# Substitutions in a nanobody directed at a fungal glutathione S-transferase

The surface covered by the nanobody, on a glutathione S-transferase from leotiomyceta, consisted mainly of loops and neighbouring helices, with hydrophobic side chains exposed among charged ones. None of the binders described here was made or assayed, and their structures and binding effects alike were computed.

Target sequence: MSQPVYHYLALGRLGRGEVLNLFLKDAGIATKDVLYPYDESWPATSEKLTQQGLTRTGLLPALEYNGEIYTQHIPTLRFLARELGAYDGETSHEKYIVDAVADTYIDWRSQWVASLKGATDEYKNSVVPKYYRILGQYYSERPGPYLLGEKITYVDFAVYQSIDNERRTGTLPETLPESLVKLQDAIEARPNIKEYIAEHK

Starting nanobody: QVQLQESGGGLVQPGGSLRLSCAASGFTFSFYVDSWVRQAPGEGREWVSSIVWVTGSTYYADSVKGRFTIARDNVKNTLYLLMDSLKSDDTAVYYCARIIVEHPGDISWGQGTQVTVSS

Co-folded model of the target and the binder:
């Protein structure tokens, strides 16, 4: 069985690929990591990788897994969760909750990316409070620390990654909802992740 | 707009050392990747090293690993390239570049500084 190959940009702990990286580490899936420089050559590299069939969209991350190539991080995570029989809801309703949070995360992430050229007052004062309220409510509906309770799902890594990245951009809300503090602490304490996070600031 | 200005180039003997600086001015925030890129006469541009500003993560081309160190000073808003064990092959104009994460079309360049390693 070939070792999976993780393709991403050389961005340290930032971006959508890190969501997939954290999932892979937590699941104990060792990968060969191929990192591409993020510089003026990236558009040409993206076009080359597209022509070679690594990515349909020109975007990363991409995962080579069991002879197939997967792109877009949320569909890839959803696929892996199904392959492992873990990291997702078990009932149709639970899977709906995970899907709903994944879509909310995607909408939020798109607005955060737009803010990277300079966060507006609207982003800081309206967008951020909105999404943290919505996600705080989702995470408070069960005892926690994860979306569905004690068992982690793939979307928990996505929400965690966005909180981490918002901390780095200085756009966290004044008060982080307690349920999301619990999530953050729980992710960072996971045995297969905690050393990685401590070593990669 | 961010403006980048390199300095520290010069003539050095093989085996010598230099420190290049790239001072940034204008609007700044911490969510970018800074790079050193070099161009030898008659050659295309070659990526040398990058640093993700907010995390401090560093990356190097194989040709310079172990000899060059990229660093930054947040107080001075300055990027550095510490070059040790210089070879004639390192002779080039060295440019710094700054690119906004997730926005690869938003790139700023310095003017370049000449490094010459006499053989």
């Amino acid at each position: 069985m070939s070792q999976p190959v993780y393709h991403y940009l050389a961005l340290g702990r930032l971006g959508r690929g890190e969501v997939l990286n954290l999932f892979l580490k937590d699941a104990g899936i060792a990968t060969k990591d191929v990192l591409y420089p993020y510089d003026e050559s990236w558009p040409a590299t993206s076009e080359k990788l597209t022509q070679q069939g690594l990515t349909r969209t020109g975007l990363l991350p991409a995962l080579e897994y069991n002879g197939e190539i997967y792109t877009q991080h949320i569909p890839t995570l959803r696929f892996l969760a199904r392959e492992l029989g873990a990291y997702d809801g078990e009932t149709s309703h639970e899977k709906y909750i995970v899907d709903a949070v994944a879509d909310t995360y995607i909408d939020w992430r798109s607005q955060w990316v737009a803010s990277l050229k300079g966060a507006t007052d609207e982003y800081k004062n309206s967008v951020v409070p909105k999404y943290y309220r919505i996600l705080g409510q989702y995470y408070s509906e069960r005892p926690g620390p994860y979306l569905l309770g004690e068992k982690i799902t793939y979307v928990d890594f996505a929400v965690y990654q966005s909180i981490d990245n918002e901390r780095r951009t200085g756009t966290l809300p004044e008060t982080l909802p307690e349920s999301l503090v619990k999530l953050q602490d729980a992710i960072e304490a996971r045995p297969n992740i905690k050393e990685y996070i401590a070593e990669h600031k | 707009q961010v403006q980048l200005q390199e300095s520290g180039g010069g003539l050095v003997q093989p085996g010598g050392s230099l420190r290049l600086s790239c001072a940034a001015s204008g609007f700044t925030f911490s969510f970018y990747v800074d790079s050193w890129v070099r161009q030898a006469p008659g050659e295309g541009r070659e990526w040398v090293s990058s640093i993700v500003w907010v995390t401090g993560s560093t990356y190097y081309a194989d040709s310079v690993k172990g000899r060059f160190t990229i660093a930054r000073d947040n107080v001075k808003n300055t990027l550095y390239l510490l070059m040790d064990s210089l070879k004639s092959d390192d002779t080039a104009v060295y440019y710094c570049a700054r690119i906004i994460v997730e926005h690869p079309g938003d790139i700023s360049w310095g003017q370049g500084t000449q490094v010459t390693v006499s053989s």

Residues are numbered sequentially along each chain, not by an antibody scheme. The binder's CDR2 lay over the target loop from A10 to L14, CDR1 reached the helical target residues L116, R168 and T169, and CDR3 spanned the target's Y38 loop and the segment from V113 to K117. Each mutant was built on and compared with the baseline, the best design up to that point.

## 1. I100M

In CDR3, I100 rested against target L116, and its backbone hydrogen-bonded to Y38. Predicted binding improved greatly after I100M, which was carried forward. Methionine kept both contacts and reached target K117, while binder T55 exchanged target R168 for K201. The longer, unbranched side chain probably fitted better along the aliphatic parts of L116 and K117.

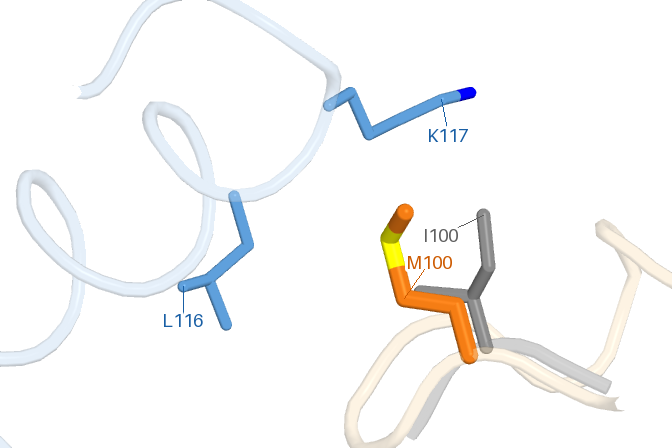
I100M, with the old side chain in gray, the new one in orange, and target L116 and K117 in blue. Only one of the repeated predictions is pictured each time, with dashes for its possible hydrogen bonds; the text follows the consensus of the predictions, so the two can differ.

## 2. M100F

M100 lay against target L116 and K117. If tested, M100F should come out far behind the baseline. The mutant could not be placed reliably on the target; a rigid ring may not fit where a flexible chain did.

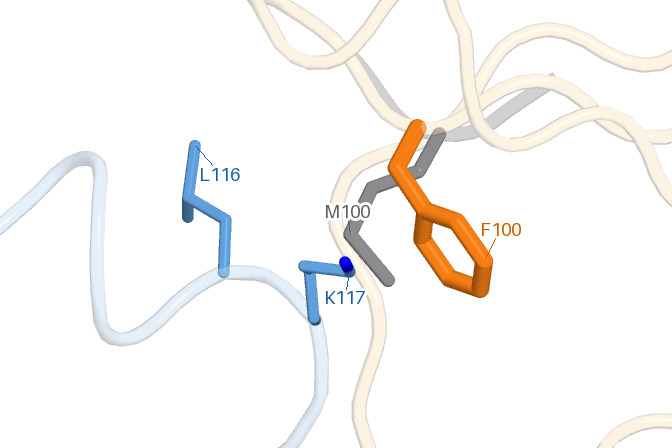
M100F beside target L116 and K117.

## 3. D106E

D106, in CDR3, only grazed target K117. In the D106E mutant, modelled recognition was much poorer than in the baseline. Glutamate held no lasting contact, and binder F29 lost target T169. These small changes did not explain so large an effect.

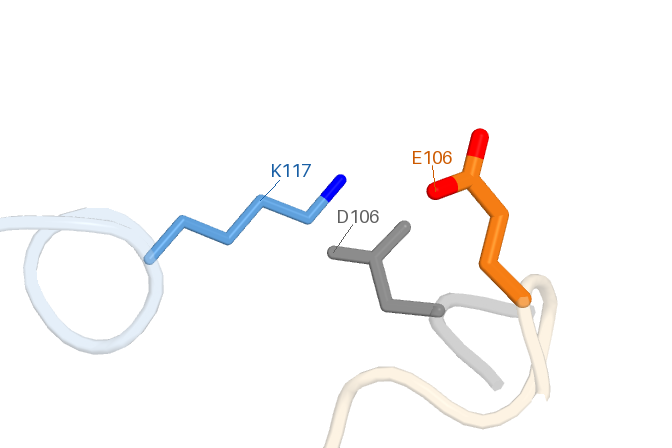
D106E near target K117.

## 4. V33M+M100Q+H103M

V33, in CDR1, touched target Y38, to which the backbones of binder M100 and H103 were hydrogen-bonded. M100 also met target L116 and K117, and H103 met V113 and K117. Bearing these substitutions, the binder was predicted to bind much less strongly. No dependable complex emerged. Losing histidine's hydrogen bond to the V113 backbone may have contributed, but the three effects could not be separated.

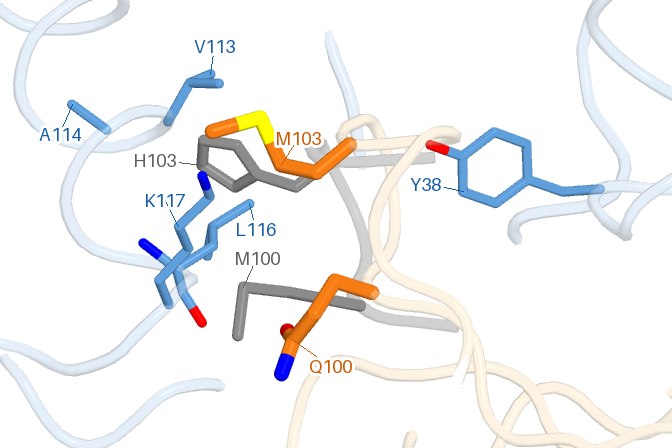
H103M and M100Q with target Y38, V113, L116 and K117.

## 5. Y59W

Y59, in CDR2, leaned on target A10 and hydrogen-bonded to the backbone of G12. Given Y59W, the mutant was expected to fall far short of the baseline. Its placement was uncertain, perhaps because the larger indole could not reproduce tyrosine's hydrogen bond.

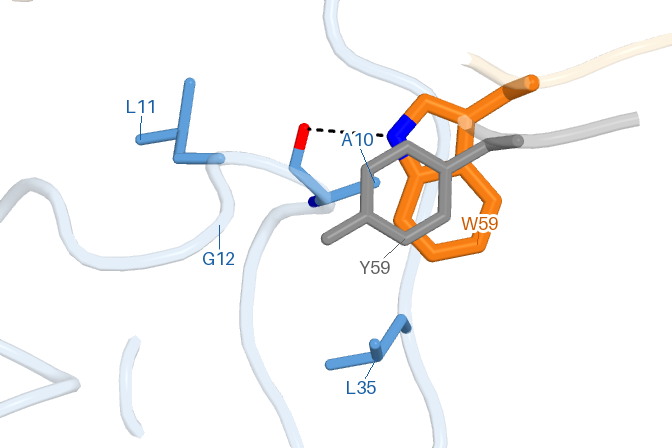
Y59W with target A10, L11, G12 and L35.

## 6. D106W

D106 made only marginal contact with target K117. Introducing D106W sharply decreased predicted affinity. Tryptophan did settle against K117, so the contacts offered no explanation. Since glutamate also fared poorly, the CDR3 conformation may depend on the short aspartate.

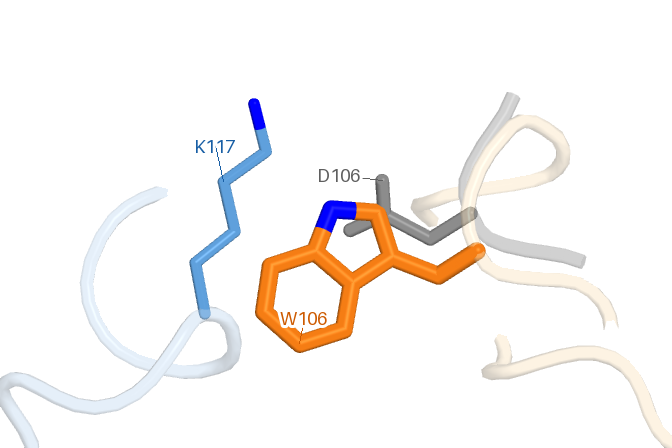
D106W near target K117.

## 7. F29V+V52I+E102M

F29 in CDR1 touched target L116 and T169, and V52 in CDR2 touched L11 and L14. E102 in CDR3 lay on target V113 and L116 and formed a salt bridge with R109. Computed binding deteriorated after these substitutions. V29 had no stable partner, I52 kept only L11, and M102 gave up the salt bridge while adding target L14 and G15. Binder F31 also lost target L14 and W112. Any of these losses could have outweighed the new packing.

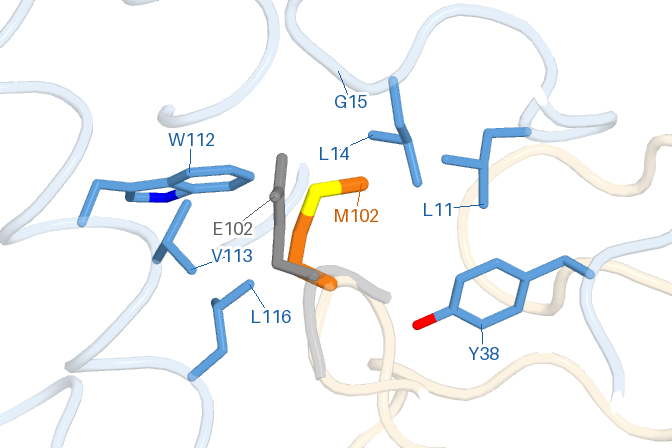
E102M among target L14, G15, Y38, V113 and L116.

## 8. E102Q

E102 paired with target R109, and its backbone bonded to Y38. In a test, E102Q would be expected to finish far behind the baseline. No reliable binding geometry was found. Glutamine has nearly the shape of glutamate but no charge, which suggested that the salt bridge mattered.

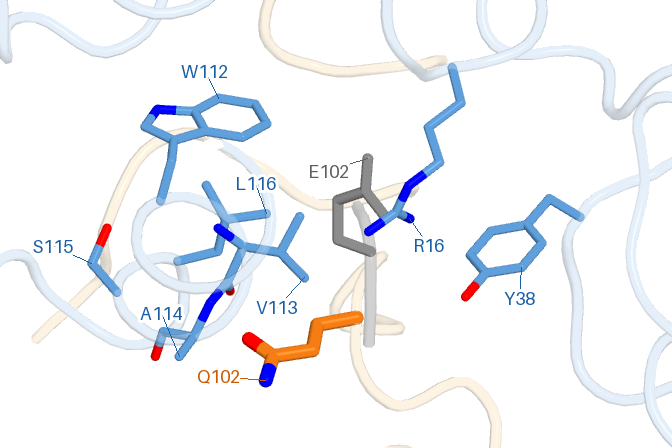
E102Q among target R16, Y38, W112, V113 and L116.

## 9. I99E

I99, in CDR3, sat against target Y38 and D39. In the I99E mutant, predicted recognition was far poorer than in the baseline. Its contacts could not be assigned, but a carboxylate here would probably be repelled by target D39 and E40.

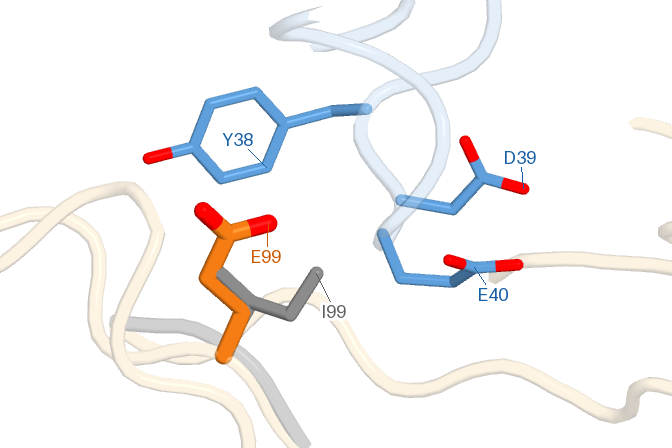
I99E laid onto the baseline's pose, with target Y38, D39 and E40.

## 10. V52Y

V52 nestled against target L11 and L14. Bearing V52Y, the binder was modelled as binding much less strongly. The complex was poorly defined, plausibly because tyrosine was too large for the space beside these leucines.

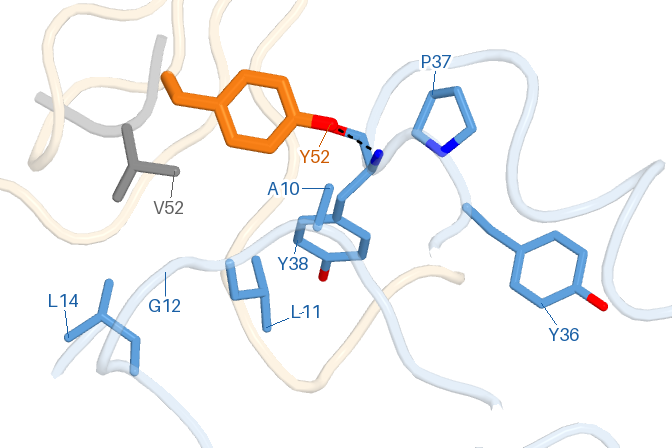
V52Y with target L11, L14, P37 and Y38.

## 11. S57Y+Y59Q+P104Y

In CDR2, S57 brushed target G12, while Y59 engaged A10 and G12. P104, in CDR3, rested on target Y38 and W42. Given these substitutions, the mutant was expected to fall far below the baseline. Y57 covered target A10 to G12, and Y104 made extensive contacts with the Y38 loop, including hydrogen bonds to the D39 and E40 backbones. However, Q59 lacked the bond to G12, and binder H103 lost its bond to Y38. The added contacts apparently did not compensate, although no single substitution could be blamed.

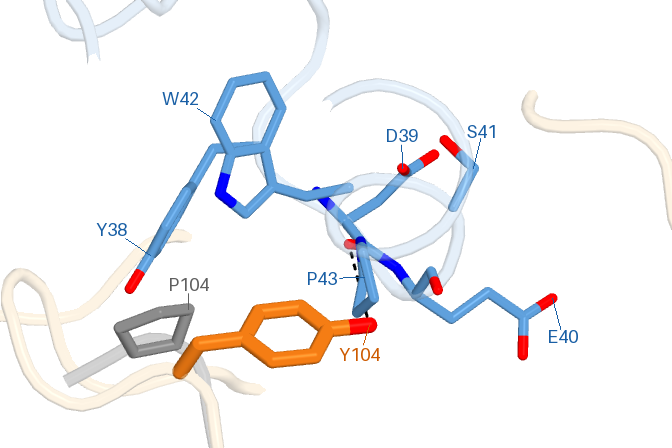
P104Y along target residues Y38 to P43.

## 12. D34M+V54S+T55D

D34, in CDR1, had no regular partner on the target. In CDR2, V54 touched target L14 and R168, and T55 touched L14 and K201. Introducing the three substitutions increased predicted affinity, and all entered the baseline. M34 remained out of steady contact, S54 added a hydrogen bond from its backbone to R168, and D55 lay against target R13 and bonded to its backbone. Binder F29 and F31 lost some packing. Polar residues may suit this arginine-rich edge, but an indirect effect of M34 was also possible.

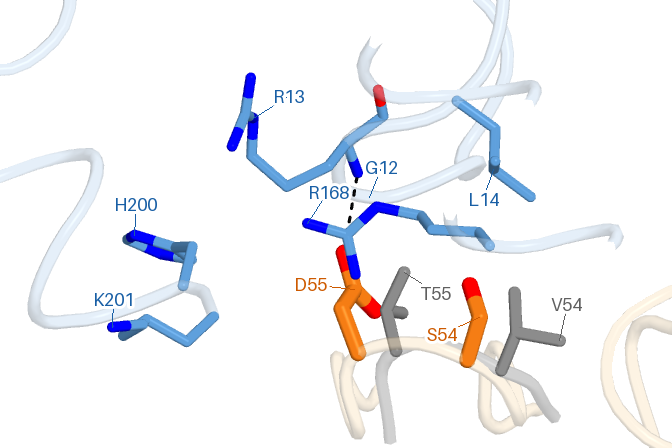
T55D and V54S with target R13, L14, R168 and K201.

## 13. S30D+S54G+I99Y

S30, in CDR1, and S54 both hydrogen-bonded to target R168, while I99 touched Y38 and D39. Modelled binding deteriorated after these substitutions. D30 and G54 both bonded to R168 through their backbones, but glycine lost serine's packing against it. Y99 extended to target E40, while binder W47 lost D39. A more flexible CDR2 or crowding by tyrosine could have been responsible.

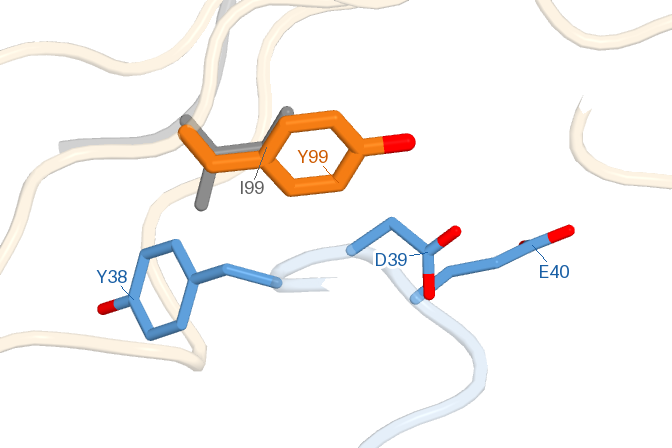
I99Y beside target Y38, D39 and E40.

## 14. F31L

F31, in CDR1, contacted target L116, T120 and T169. If tested, F31L should come out ahead of the baseline, and it was carried forward on that prediction. Leucine retained only T169, so the contacts did not account for the gain. A smaller side chain may have been easier to accommodate.

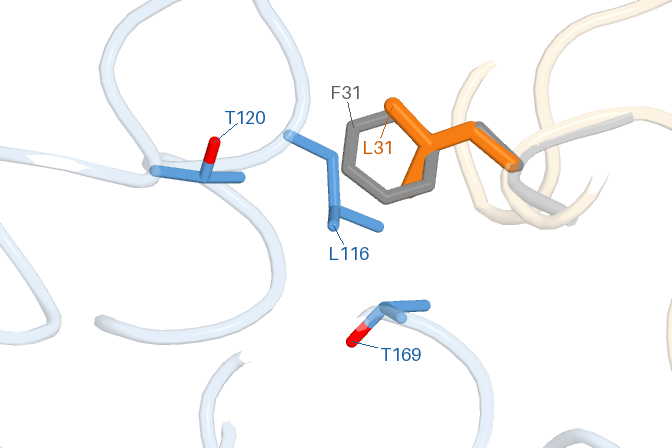
F31L with target L116, T120 and T169.

## 15. I107E

I107, in CDR3, lay alongside target E40. In the I107E mutant, computed recognition was poorer than in the baseline. Glutamate still touched E40, and binder Y59 gained target L35, but two negative charges now sat close together and probably repelled each other.

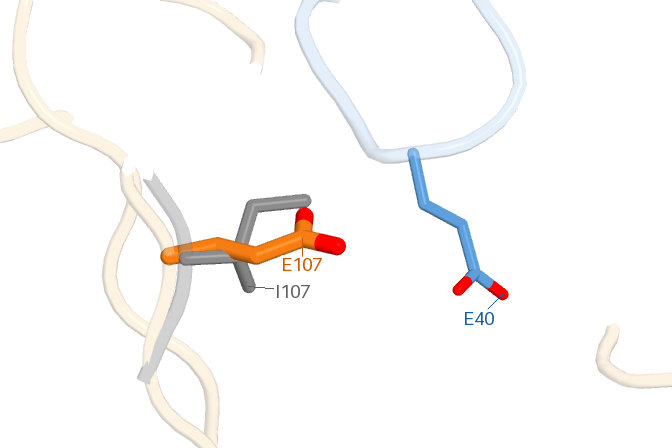
I107E next to target E40.

## 16. V52W+I99E+H103V

V52 met target L11 and L14, I99 met Y38 and D39, and H103 engaged Y38, V113 and K117. Bearing these substitutions, the binder was predicted to bind far less strongly. No trustworthy arrangement was obtained. This agreed with the earlier results for I99E and for an aromatic residue at position 52, while the contribution of H103V remained unknown.

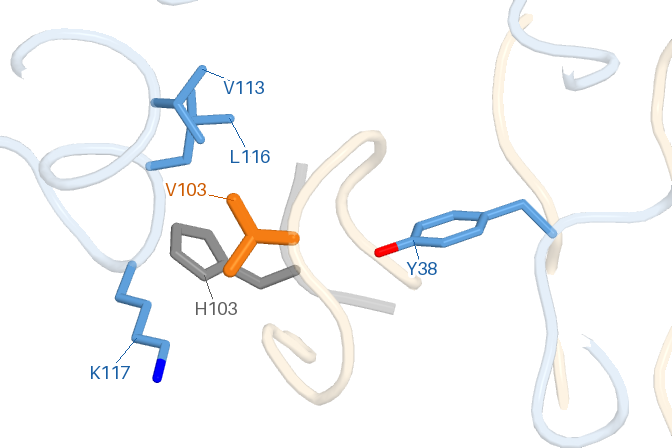
H103V with target Y38, V113, L116 and K117.

## What the predictions favored

The best design was mutant 14, which carried F31L+D34M+V54S+T55D+I100M. It had a confidently modelled interface and was predicted to bind far better than the starting nanobody.

Final sequence: QVQLQESGGGLVQPGGSLRLSCAASGFTFSLYVMSWVRQAPGEGREWVSSIVWSDGSTYYADSVKGRFTIARDNVKNTLYLLMDSLKSDDTAVYYCARIMVEHPGDISWGQGTQVTVSS

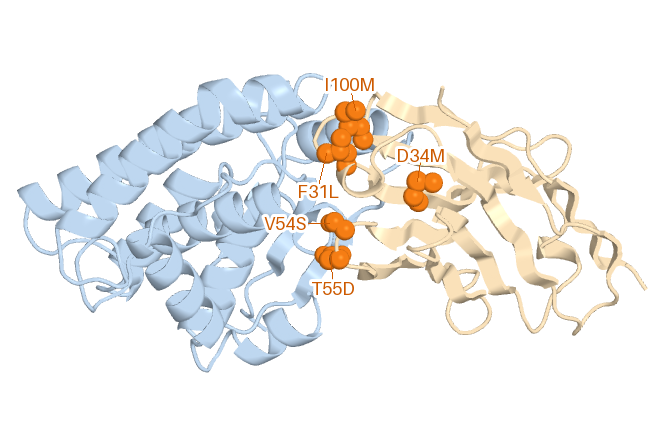
The whole final complex, with the target in pale blue, the binder in pale orange and side chains that differ from the start as orange spheres.

CDR3 carried much of the interface, with the backbones of M100, E102 and H103 all hydrogen-bonded to target Y38. The predictions favored flexible methionine at binder position 100 against target L116 and K117, a negative charge at 102 opposite R109, and aliphatic residues at 99 and 107 beside D39 and E40. Aspartate was preferred at 106 despite its minimal contact.

In CDR2, they favored a small hydrophobic residue at 52 against target L11 and L14, and tyrosine at 59 for its bond to G12. Serine at 54 and aspartate at 55, facing the target's arginines, were supported only as a group with methionine at 34. In CDR1, leucine was preferred to phenylalanine at 31.

The predictions argued against aromatic bulk at binder positions 52 and 100, larger residues at 59 and 106, loss of the charge at 102, and acidic side chains facing target D39 and E40.